An arginine, long and positively charged, stands on a helical face of the DUF3813 domain-containing protein, among tyrosines, lysines, glutamines and aliphatic residues. That protein is our target, and the binder is a nanobody of 126 residues. Every structure here is a computed model, and every binding outcome is a prediction drawn from such models rather than a measurement.

Target sequence: MGNLLFQQARDAVENAVSCSSGTEQQDLVYRAKNALQSAYANSSTAEKVQLREMQEQLQNITNLH

Starting nanobody: EVQLVESGGGLVQAGGSLRLFCAASGFISKDSDFAWLRQAPGKRREWVADITSDGSIDYADSVKDRFTISRDNAKNTVSLQMNSLKPEDTAIYFCARIEEGDDYDYEYGLPFGVYWGQGTQVTVSS

Residues are numbered sequentially along each chain, not by an antibody scheme. Each mutant is built on the current lead, initially the starting nanobody, which the model cannot place on the target with confidence.

We begin with Y104D, which trades an aromatic ring in the binder's CDR3 for a short acid. Without a reliable pose, Y104 has no assignable partners. The predicted verdict on this mutant is an equivalent binder. Its placement remains uncertain, and the mutation is dropped.

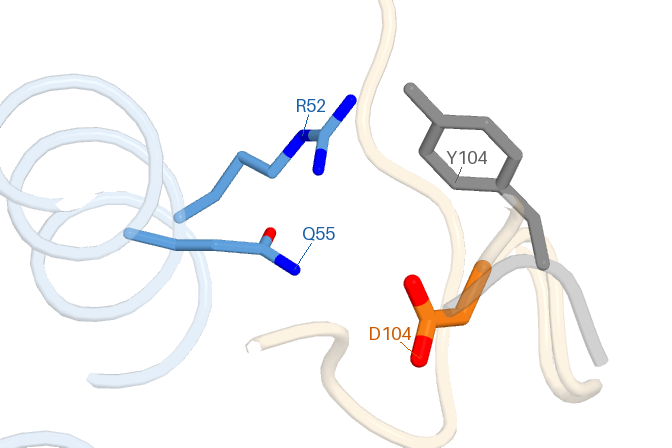
Y104D near target R52 and Q55, with the old side chain gray, the new one orange and target residues blue. These views use one predicted model apiece and draw its polar contacts as dashes; some don't hold up in repeat predictions, and the text doesn't count them.

I98L/Y106F reshapes an aliphatic side chain and removes a hydroxyl, at CDR3 positions with no established contacts. The pair is computed to be neutral. Neither conservative change brings a definite pose, and neither is kept.

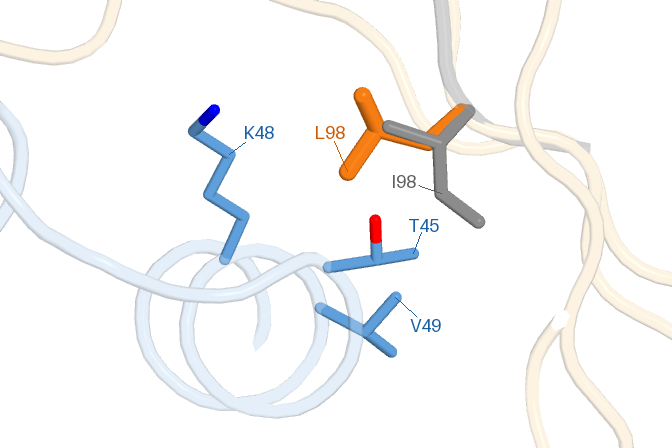
I98L beside target T45, K48 and V49.

I98V/F112Y shortens the same isoleucine and adds a hydroxyl to a CDR3 phenylalanine, whose partners are also unknown. Predicted affinity turns out about unchanged. There is still no dependable interface to interpret, so the current lead stays.

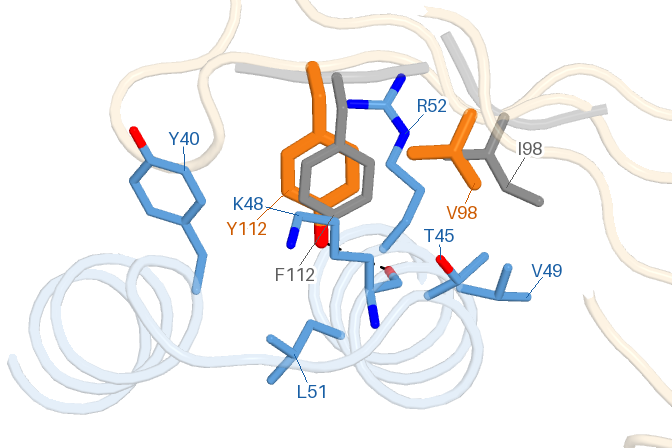
I98V/F112Y with target Y40, T45, K48, V49, L51 and R52.

Next comes F112Y alone, on the same unplaced loop. Given this mutation, the model expects essentially unaltered binding. The hydroxyl does not settle the pose by itself, and F112 remains.

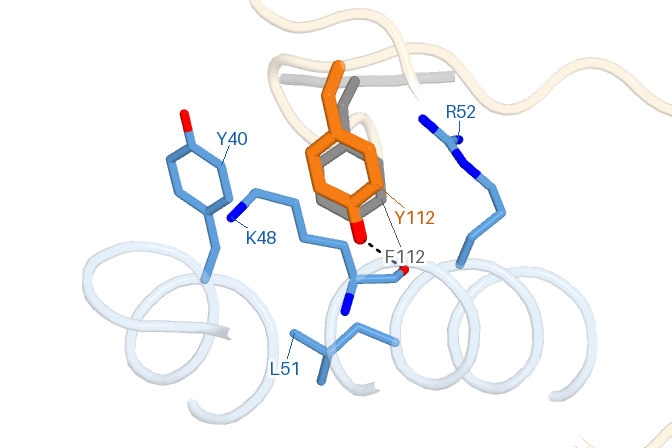
F112Y among target Y40, K48, L51 and R52.

E100H/G109Y replaces an acid and a flexible glycine in CDR3, neither with defined contacts, with ring side chains. Following these mutations, the nanobody is predicted to bind about as strongly as before. The added bulk yields no clear pose, and both are set aside.

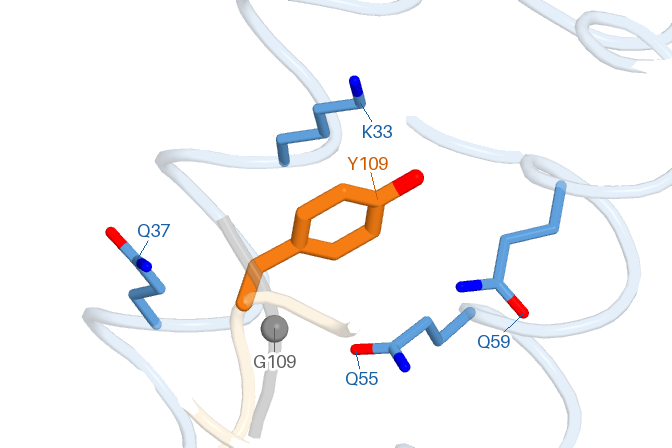
G109Y with target K33, Q37, Q55 and Q59.

E107Q removes a CDR3 charge while preserving side-chain length, again where no partner can be assigned. The modelled verdict is an equivalent binder. Placement is no more certain, and E107 stays.

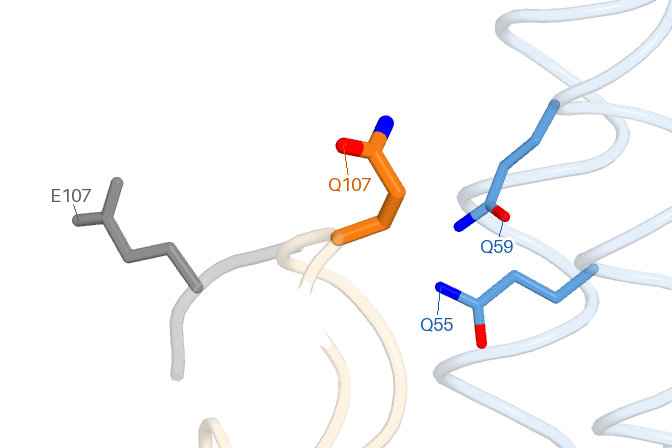
E107Q near target Q55 and Q59, with the old binder laid onto the new pose.

G109D/G113K puts an acid and a base in place of two CDR3 glycines with no known contacts. This pair is computed to be a gain and becomes the current lead. A credible pose appears, in which binder D109 forms a salt bridge with target R52, while binder K113 makes no lasting contact. The charge pair plausibly anchors the loop, which the tyrosine tried at 109 could not do in the same way. Losing two glycines may also stiffen CDR3, however, so neither mutation earns sole credit.

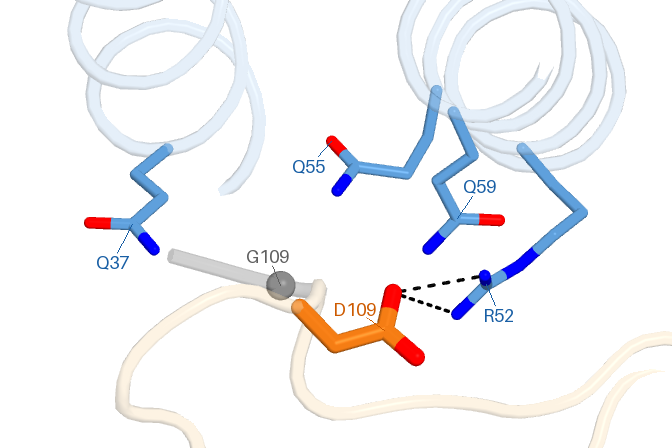
G109D with target Q37, R52, Q55 and Q59.

A35K/D109L changes a CDR1 alanine that grazes target V49, along with the aspartate paired with target R52. Predicted affinity turns out far lower, and the mutant is rejected. The model can no longer place the binder reliably. Leucine cannot form the salt bridge, and lysine may be too long and charged to sit beside a valine; either could be responsible.

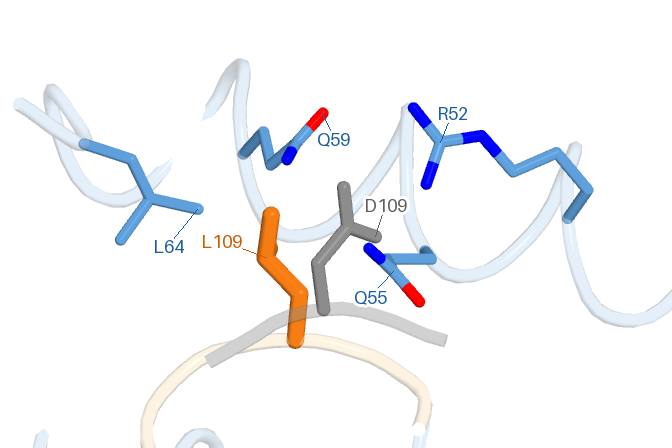
D109L with target R52, Q55, Q59 and L64.

D33Y/F112T alters CDR1 and CDR3. Binder D33 hydrogen-bonds to target T45, while F112 lies against target Y40, K48 and R52 and makes a backbone hydrogen bond to R52. Given these mutations, the model expects diminished binding, so the current lead holds. The pose becomes doubtful. Threonine probably cannot fill the space the phenyl ring occupied, though a bulky tyrosine at 33 may contribute.

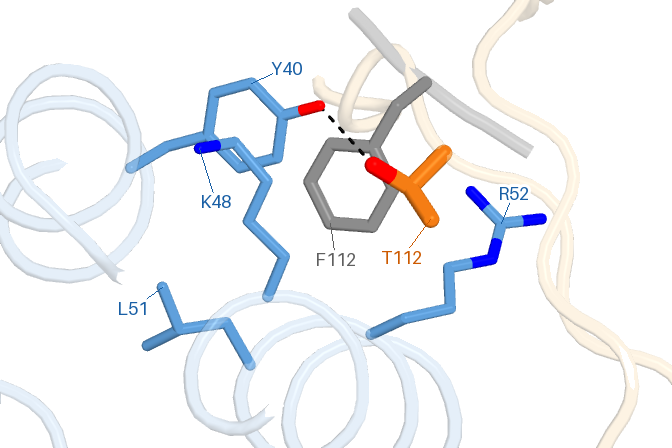
F112T among target Y40, K48, L51 and R52.

Y108Q replaces a CDR3 tyrosine whose only contact is a backbone hydrogen bond to target Q55. Following this mutation, the nanobody is predicted to bind more strongly, and the mutant becomes the current lead. Q108 keeps the backbone bond, rests against target Y30 and K33, and hydrogen-bonds to target N34. A slender, flexible amide apparently fits a polar patch that the rigid ring left unused.

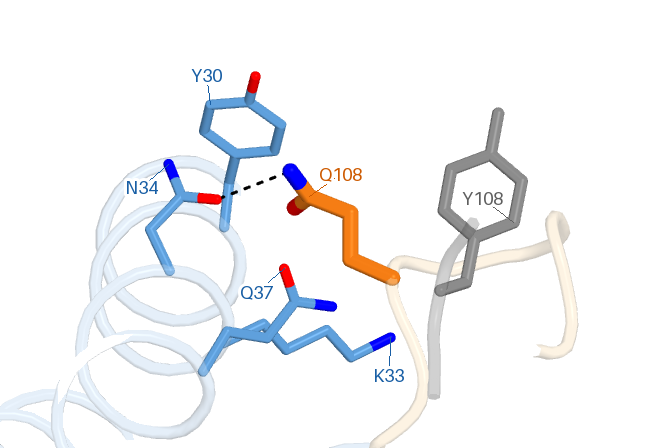
Y108Q with target Y30, K33, N34 and Q37.

G101D adds an acid at a CDR3 glycine that has no persistent contact with the target. The predicted verdict is an impaired binder, and glycine stays. D101 finds no partner either. Binder Y106 gains a backbone hydrogen bond to target Q37, but Q108 loses its contacts with target Y30 and N34. The glycine may permit a loop shape that positions Q108, which would explain an effect from outside the interface.

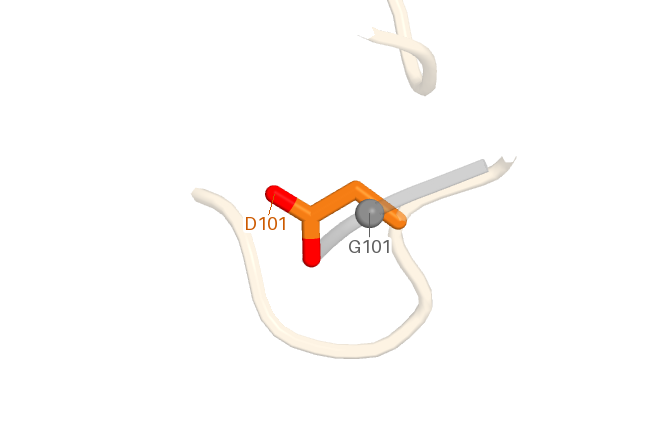
G101D, with no target residue close enough to be drawn.

D50Q/P111D involves CDR2 and CDR3. Binder D50 sits against target T45 and hydrogen-bonds to the backbone of A46, while binder P111 leans on target Y40. The pair is computed to be a large loss and is discarded. No trustworthy pose survives. Replacing proline likely loosens the loop and puts a charge against an aromatic ring, and the longer glutamine may fit poorly at 50, but their shares cannot be separated.

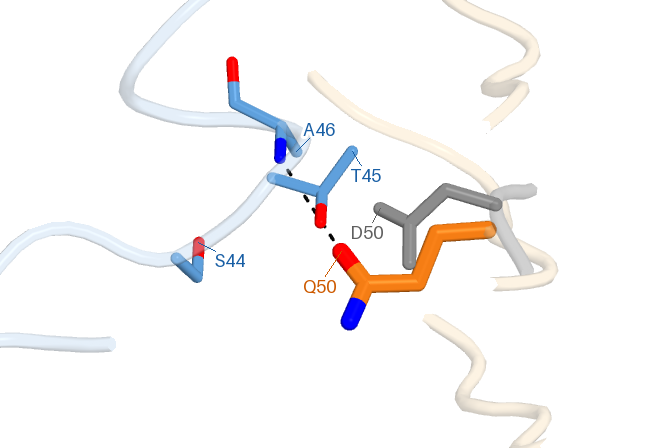
D50Q beside target S44, T45 and A46.

D33Y/D109K changes the hydrogen-bond partner of target T45 and reverses the charge at 109. In the current lead, D109 pairs with target R52, touches Q55 and makes a backbone hydrogen bond to Q37. Predicted affinity turns out much lower, and neither mutation is kept. The binder loses its defined placement. Repulsion between lysine and R52 is a reasonable explanation, although D33Y also appeared in an earlier weakened mutant and may share the blame.

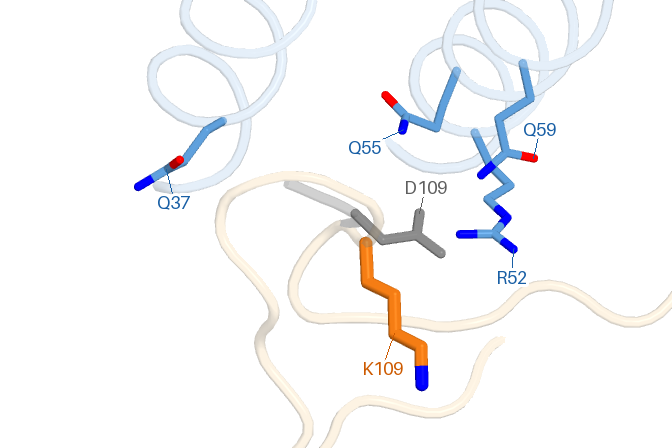
D109K with target Q37, R52, Q55 and Q59.

D33T/Y106D puts threonine at the position bonded to target T45, and aspartate in place of a CDR3 tyrosine with no stable contact. Given these mutations, the model expects improved binding, making this the current lead. T33 only brushes T45, and D106 has no steady partner. Elsewhere, binder E100 now lies against target K48, and binder E107 gains a backbone hydrogen bond to target Q37. The mutated residues' own contacts do not explain the gain; either mutation might help CDR3 settle differently.

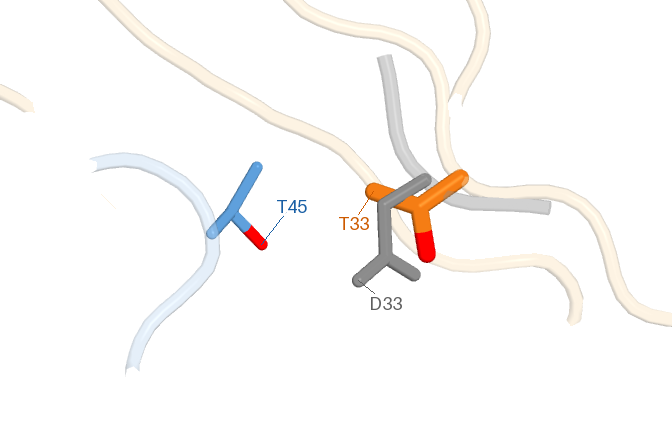
D33T beside target T45.

D109G/F112Y removes one side chain and extends another. D109 now hydrogen-bonds to target Q59 as well as contacting Q37, R52 and Q55, and F112 still nestles against target Y40, K48 and R52. Following these mutations, the nanobody is predicted to bind far more weakly, so the current lead stands. Y112 preserves the old contacts and adds a hydrogen bond to the backbone of K48, but G109 retains only its backbone bond to Q37. Binder E100 also comes away from Y40 and K48, and binder E107 loses its bond to Q37. The missing aspartate seems the likelier cause, yet tyrosine is not cleared, since F112Y was tried alone only before a pose emerged.

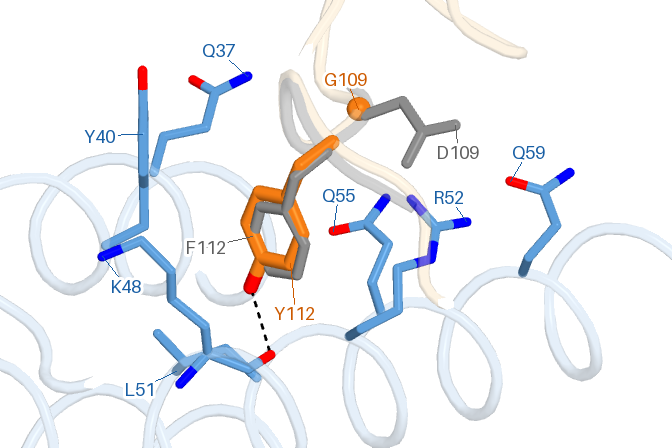
D109G/F112Y with target Q37, Y40, K48, R52, Q55 and Q59.

D109G/P111G turns both the partner of target R52 and the proline against target Y40 into glycine. The modelled verdict is a severely impaired binder, which is not carried forward. Its position on the target is unresolved, probably because the loop sheds side-chain contacts and becomes floppier at once.

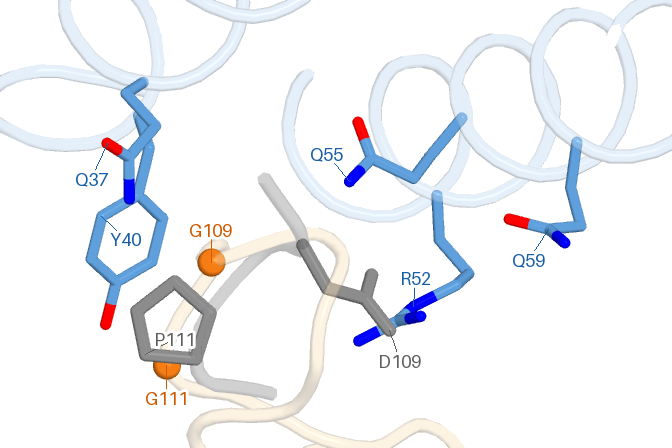
D109G/P111G with target Q37, Y40, R52, Q55 and Q59.

The best design overall carries D33T/Y106D/Y108Q/G109D/G113K. It is predicted to bind far better than the starting nanobody, with moderate confidence in the modelled interface.

Final sequence: EVQLVESGGGLVQAGGSLRLFCAASGFISKDSTFAWLRQAPGKRREWVADITSDGSIDYADSVKDRFTISRDNAKNTVSLQMNSLKPEDTAIYFCARIEEGDDYDDEQDLPFKVYWGQGTQVTVSS

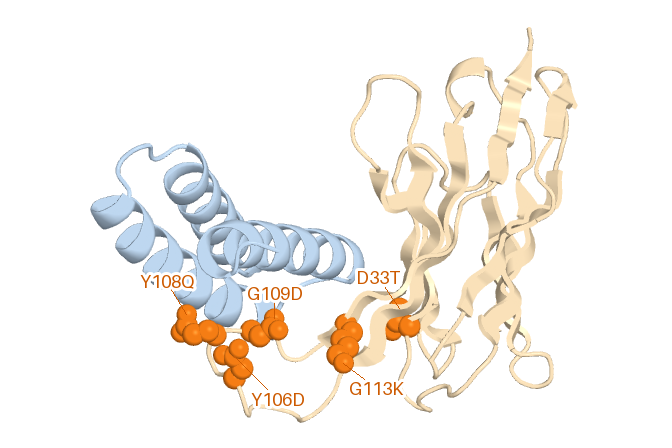
The whole final complex, with the target pale blue, the binder pale orange and side chains that differ from the start as orange spheres.

Against this target, the predictions favor a CDR3 that lays residues 107 to 112 along the helices. They prefer aspartate at 109, facing target R52 and Q59, and glutamine at 108, reaching target Y30, K33 and N34. Nonpolar side chains follow: L110 against target L36, Q37, L51 and Q55, proline at 111 against Y40, and an aromatic ring at 112 against Y40, K48 and R52. In support, binder E100 meets target Y40 and K48, binder L37, I98 and W116 surround target V49, and binder W47 and D50 cover target A46 and T45. Several of these roles, including that of L110, rest on modelled contacts alone.

The predictions also favor keeping glycine at 101, and threonine at 33 together with aspartate at 106. They argue against a nonpolar, positive or absent side chain at 109, against giving up the rings at 111 and 112, and against larger residues at 33, 35 and 50, though each of those warnings comes from paired mutations.